Minibinder design against a Pseudomonadota tyrosine phosphatase domain protein

The target is a protein from Pseudomonadota that contains a tyrosine-specific protein phosphatase domain. The site combines one face of a helix with a neighbouring strand and loops, and mixes hydrophobic and charged side chains.

Target sequence: MIKRVIFVSRSKAENSFGFTDCAVISISEPSGFLGFADLKEGWYEVLRSEFGDVDPATCSDQKNKFMTMHQARVIATFVDSVAPEVNLIMVHCKAGISRSAAVAKWIAERYGLPFDHQYKNYNKHVYKLLDSLEAL

Starting 67-residue binder: SRRRRRALLRFIPRALRALRRYRRRKLGRPASDYPPPNDLYEQIALAESIAEVRAIAREFIRRVDAQ

The binder's first helix lay against target Tyr44, Asp80, Ser81 and Glu85, while its second reached the strand at Glu45 to Arg48 and the helix from His70 to Phe78. All structures and outcomes here were computed, and none was measured. Each variant was made from the best design so far, called the working design, and compared with it.

1. Glu42→Leu replaced an acidic side chain in the second helix that rested on target Val74. The model predicted greatly impaired binding. Leucine still touched Val74, but binder Arg20 and Tyr41 lost their hydrogen bonds to target Tyr44 and Glu45. Although leucine looks a natural partner for valine, its branched shape may have disturbed the seating of the helix.

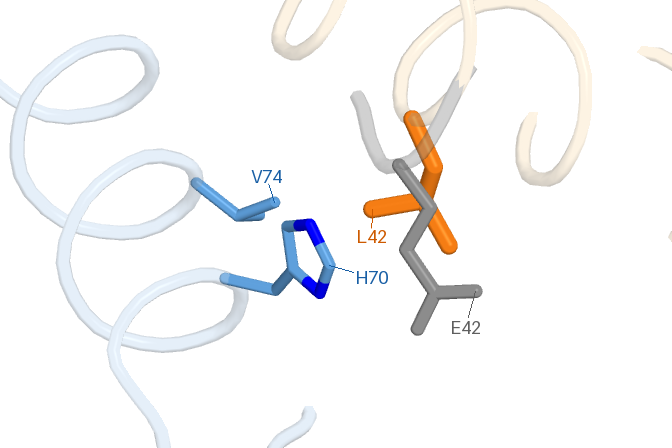
Glu42→Leu beside target His70 and Val74, with the old side chain gray, the new one orange and target residues blue. Here and below, any dashes link polar atoms that lie close in one sampled model; the discussion ignores those that don't recur across predictions.

2. Leu16→Pro + Arg29→Gln changed a first-helix contact with target Ser81 and a loop contact with target Thr20. Predicted engagement fell far below that of the working design. The binder shifted, with Pro16 still on Ser81 and Gln29 making no lasting contact. Proline lacks the backbone NH that a helix needs and may have distorted it, though neither change was tried alone.

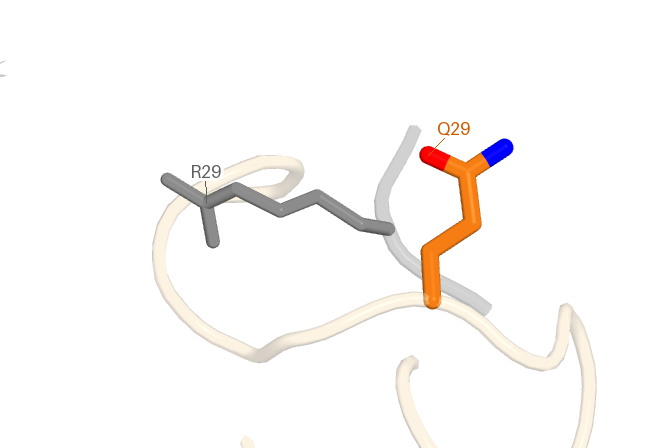
Arg29→Gln, with the earlier binder laid onto the new pose and no target residue near enough to draw.

3. Arg20→Pro + Asn38→Gly altered both contacting helices. Arg20 had hydrogen-bonded to target Tyr44 and Ser81 and lain against Glu45, while Asn38 had bonded to the backbone of target Arg48. With this pair, the binder was expected to underperform the working design by a wide margin. The model could not place it reliably, probably because two polar anchors had given way to residues that destabilize helices.

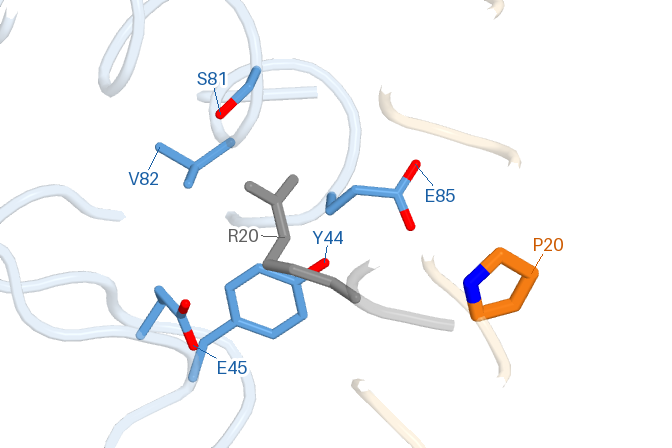
Arg20→Pro laid onto the earlier pose, with target Tyr44, Glu45, Ser81, Val82 and Glu85.

4. Leu46→Ser shortened a second-helix side chain that leaned on target His70. Modelled binding was essentially unaltered. Serine only grazed the histidine, and small gains and losses appeared elsewhere, suggesting that the leucine contact contributed little. The starting design remained the working design.

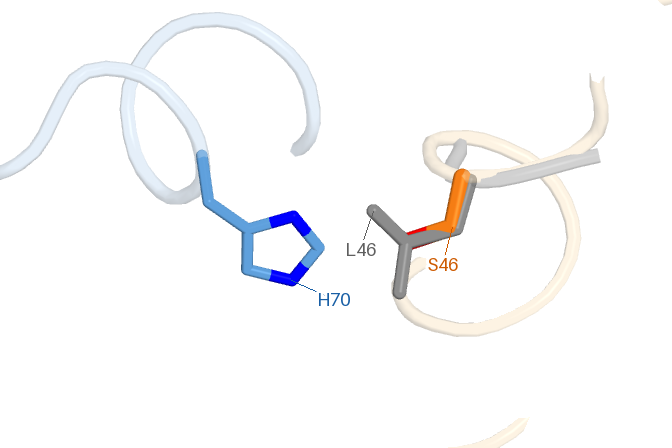
Leu46→Ser next to target His70.

5. Arg21→Ala + Pro37→Asn changed one residue in each contacting helix, neither in steady contact with the target. Predicted engagement improved, and this became the working design. The new residues made no steady contact either, but binder Arg17 exchanged a hydrogen bond to the backbone of target Asp80 for a salt bridge with Glu85, and binder Tyr41 settled against target Glu45. The benefit was presumably indirect, perhaps from less charge crowding near Arg17 or a more adaptable start to the second helix. It could not be assigned to either change.

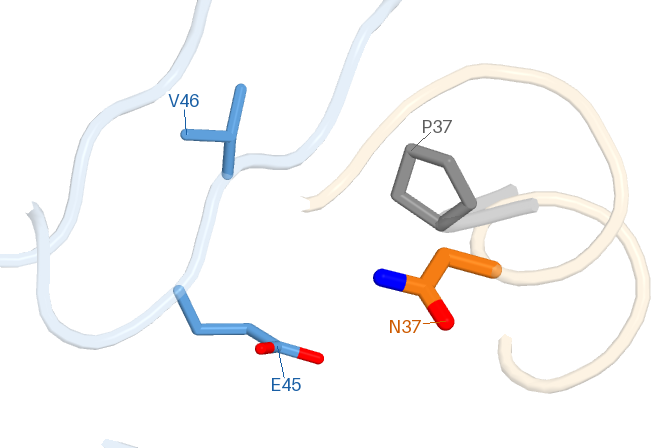
Pro37→Asn near target Glu45 and Val46.

6. Glu42→Ser + Ala45→Glu changed two second-helix residues that sat on target Val74, the alanine also touching Arg73. The variant was expected to fall far short of the working design. Ser42 hardly reached Val74, and the new glutamate lay on target Val74 and Thr77. Binder Arg17 lost its salt bridge and Arg20 lost hold of target Tyr44. Crowding a charge against the target helix, thinning the contact at position 42, or both could have been responsible.

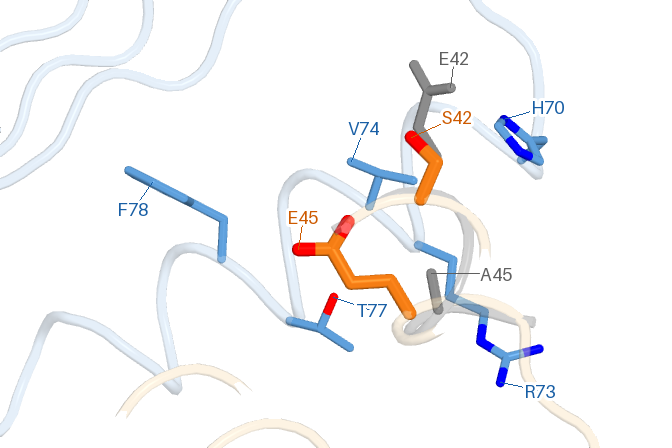
Glu42→Ser + Ala45→Glu facing target His70, Arg73, Val74, Thr77 and Phe78.

7. Arg20→Asn replaced the first-helix arginine that spanned target Tyr44, Glu45 and Ser81. The model predicted impaired binding. Asparagine only brushed Glu45, and the salt bridge from binder Arg17 disappeared, although binder Asn37 gained a hydrogen bond to target Glu45. Asparagine is polar but was probably too short to link the target's loop and helix as arginine had.

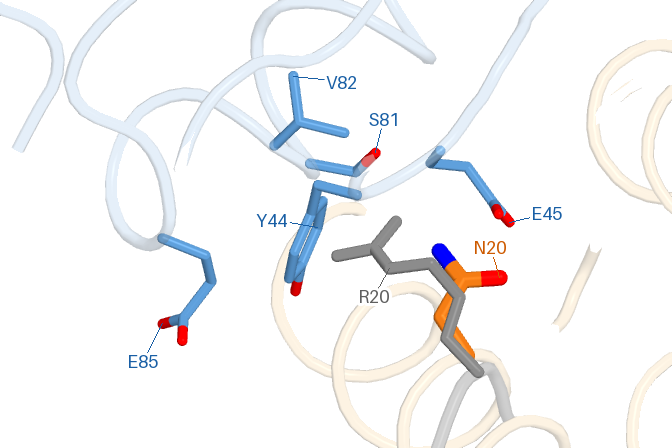
Arg20→Asn among target Tyr44, Glu45, Ser81, Val82 and Glu85.

8. Ser32→Gly removed a loop side chain that rested on target Val46. Computed engagement was comparable to the working design's. Glycine made only glancing contact with target Trp43, Glu45 and Val46, so the serine appeared dispensable, and the change was not kept.

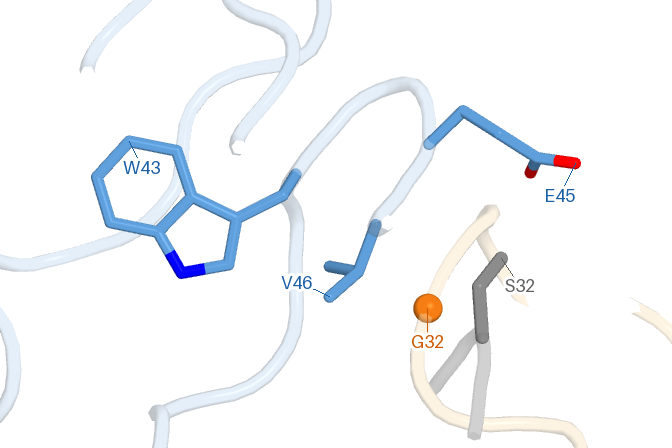
Ser32→Gly near target Trp43, Glu45 and Val46.

9. Arg23→Ile changed a first-helix residue that formed a salt bridge with target Glu45. With isoleucine there, the binder was expected to underperform the working design. Ile23 found no lasting partner, and binder Tyr41 no longer lay against Glu45, though it kept its hydrogen bond. A short hydrophobic side chain evidently could not replace arginine's reach and charge.

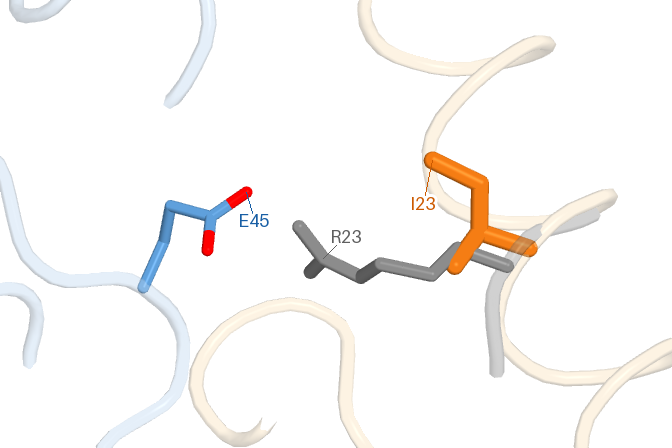
Arg23→Ile opposite target Glu45.

10. Leu9→Ala + Ile12→Pro changed two first-helix residues that lightly touched target Glu134 and Thr77, respectively. Modelled binding was impaired. Both contacts vanished and the binder moved, bringing its Phe11 onto target Asp80 and Ser81 and breaking the salt bridge from its Arg5 to target Glu134. A proline-induced bend was a plausible cause, but the loss of leucine may also have mattered.

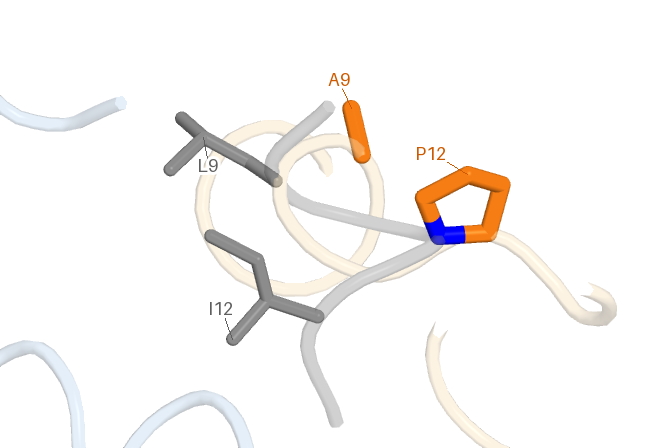
Leu9→Ala + Ile12→Pro, with the earlier binder laid onto the new pose and no target residue within drawing range.

11. Ser32→Leu + Ala45→Tyr enlarged the loop residue on target Val46 and the second-helix residue on target Arg73 and Val74. Predicted engagement was sharply reduced. Leu32 scarcely met Val46, Tyr45 kept only Arg73, and the binder shifted, pulling its Arg20 off target Tyr44. Together with variant 6, this suggested little room at binder position 45, although both variants carried a second change.

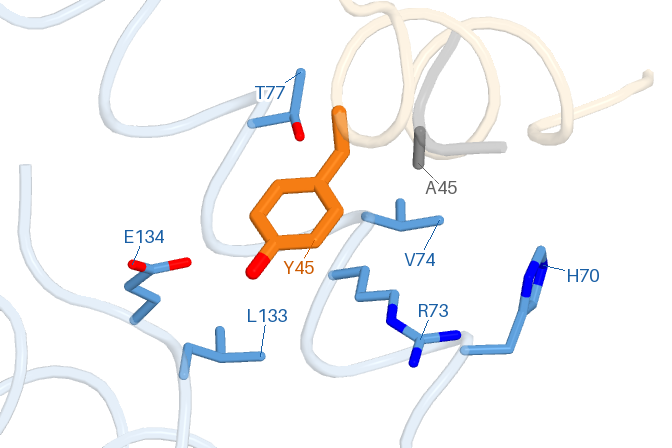
Ala45→Tyr with target His70, Arg73, Val74, Thr77, Leu133 and Glu134.

12. Asn38→Gln lengthened a second-helix residue that touched target Arg48 and hydrogen-bonded to its backbone. The variant was expected to outbind the working design, and it took that design's place. Glutamine bonded to the backbone of both Val46 and Arg48 and lay against Leu47 and Arg48. The extra methylene probably let the amide, which both donates and accepts hydrogen bonds, pair more fully with the edge of the target strand.

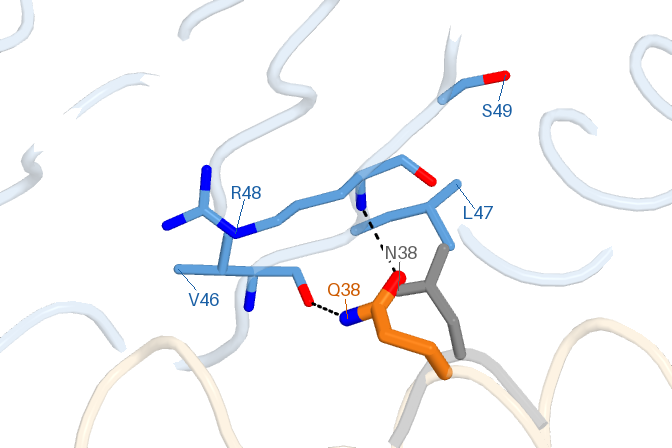
Asn38→Gln along target Val46, Leu47, Arg48 and Ser49.

13. Ser32→Gly + Leu46→Ala trimmed the residues touching target Val46 and His70. The model predicted about the same binding. Gly32 lost contact, Ala46 only skimmed His70, and binder Gln38 came off target Leu47. As in variants 4 and 8, neither trimmed side chain seemed essential. The pair was not carried forward.

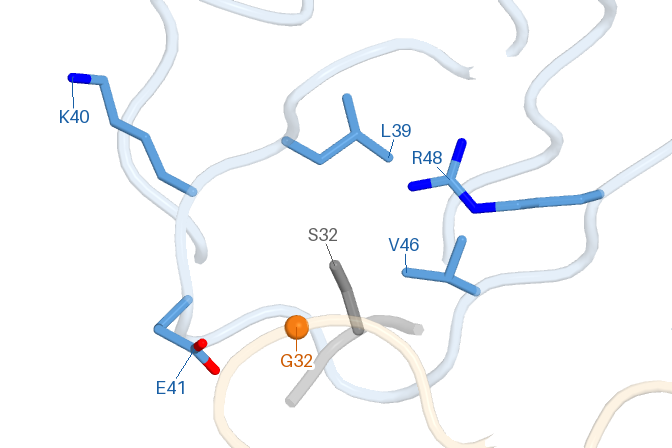
Ser32→Gly near target Leu39, Lys40, Glu41, Val46 and Arg48.

14. Pro36→Leu + Ala51→Pro changed residues in the second and third helices that had no steady target contact. Predicted engagement matched the working design, which was retained. Both positions stayed clear of the target. The new proline may have been tolerated because it lay near the start of a helix, away from the interface.

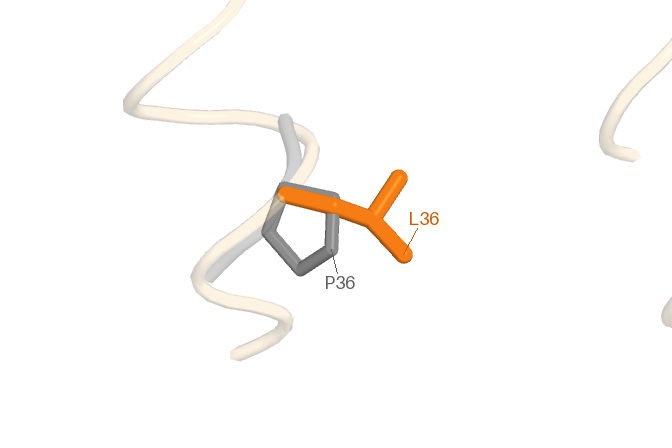
Pro36→Leu, with no target residue close enough to show.

15. Ile12→Tyr put an aromatic ring where the first helix grazed target Thr77. The binder was expected to underperform the working design. Tyrosine touched Thr77 just as lightly. Binder Leu16 and Arg17 picked up contacts on the target helix, but Arg17 lost its salt bridge to Glu85 and Arg20 let go of Tyr44. The added bulk may have nudged the first helix away from those partners.

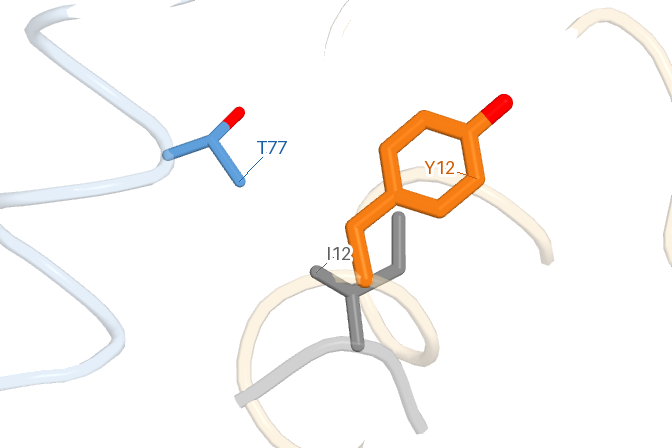
Ile12→Tyr beside target Thr77.

16. Arg5→Thr + Pro13→Tyr changed the first helix at its salt bridge with target Glu134 and its contact with target Asp80 and Ser81. Modelled binding was severely impaired. Thr5 made no lasting contact, while Tyr13 hydrogen-bonded to Asp80 and also reached target Thr77 and Leu136. The binder shifted, its Tyr41 left target Leu47 and Phe78, and its Arg20 lost the bond to Tyr44. The new contacts apparently did not make up for those lost.

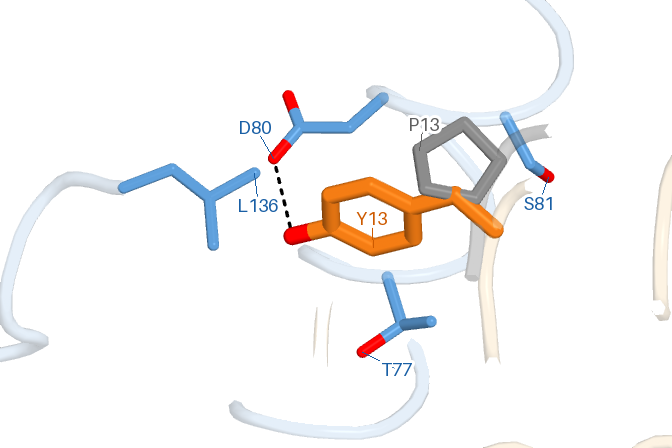
Pro13→Tyr with target Thr77, Asp80, Ser81 and Leu136.

17. Pro13→Val replaced only the proline resting on target Asp80 and Ser81. Predicted engagement was reduced. Valine touched the same two residues, yet the binder moved and its Arg20 again lost target Tyr44. Proline's compact ring, or the shape it gave the helix, may have set an approach that neither valine nor tyrosine preserved.

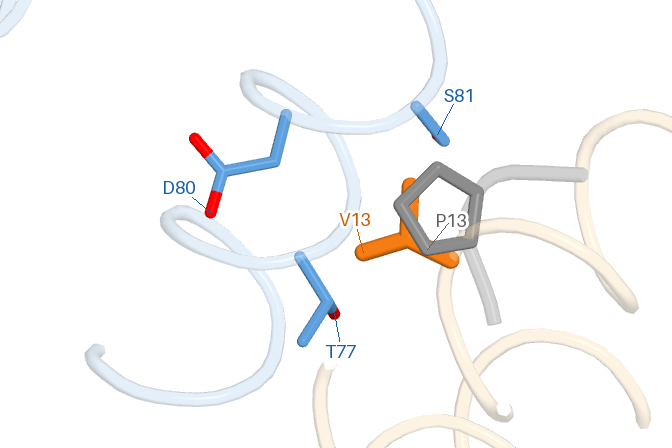
Pro13→Val with target Thr77, Asp80 and Ser81.

The best design overall was variant 12, carrying Arg21→Ala + Pro37→Asn + Asn38→Gln. It was predicted to bind far better than the starting design, with a confidently modelled interface.

Final sequence: SRRRRRALLRFIPRALRALRAYRRRKLGRPASDYPPNQDLYEQIALAESIAEVRAIAREFIRRVDAQ

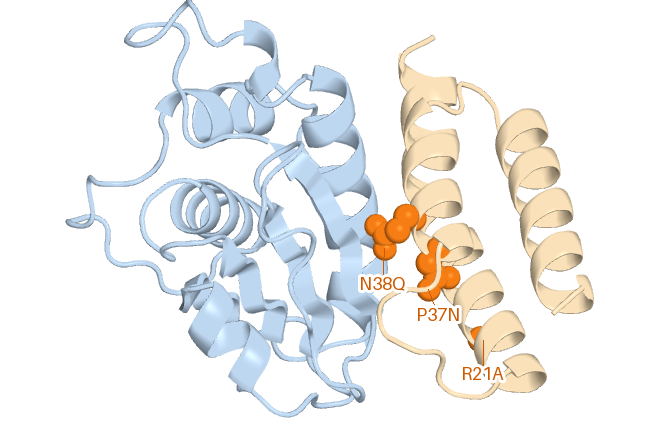
The final complex, with the target pale blue, the binder pale orange and the side chains that differ from the start as orange spheres.

For this target, the predictions favored long, positively charged side chains on the binder's first helix. Arg20 linked target Tyr44 and Ser81, and Arg23 paired with target Glu45; replacing either was unfavorable. Arg17 and Arg5 formed further salt bridges with target Glu85 and Glu134. On the second helix, the predictions favored glutamine at 38 to bond with the target strand's backbone, glutamate at 42 against target Val74, and probably a small residue at 45. Binder Tyr41, never varied, covered target Leu47 and Phe78 and hydrogen-bonded to Glu45.

The predictions also favored keeping binder Ile12 and Pro13, along with the Ala21 and Asn37 pair, whereas positions 32 and 46 tolerated smaller residues. They argued against new prolines within the first helix, bulky rings at 12, 13 or 45, and changes that broke the hydrogen bond from binder Arg20 to target Tyr44.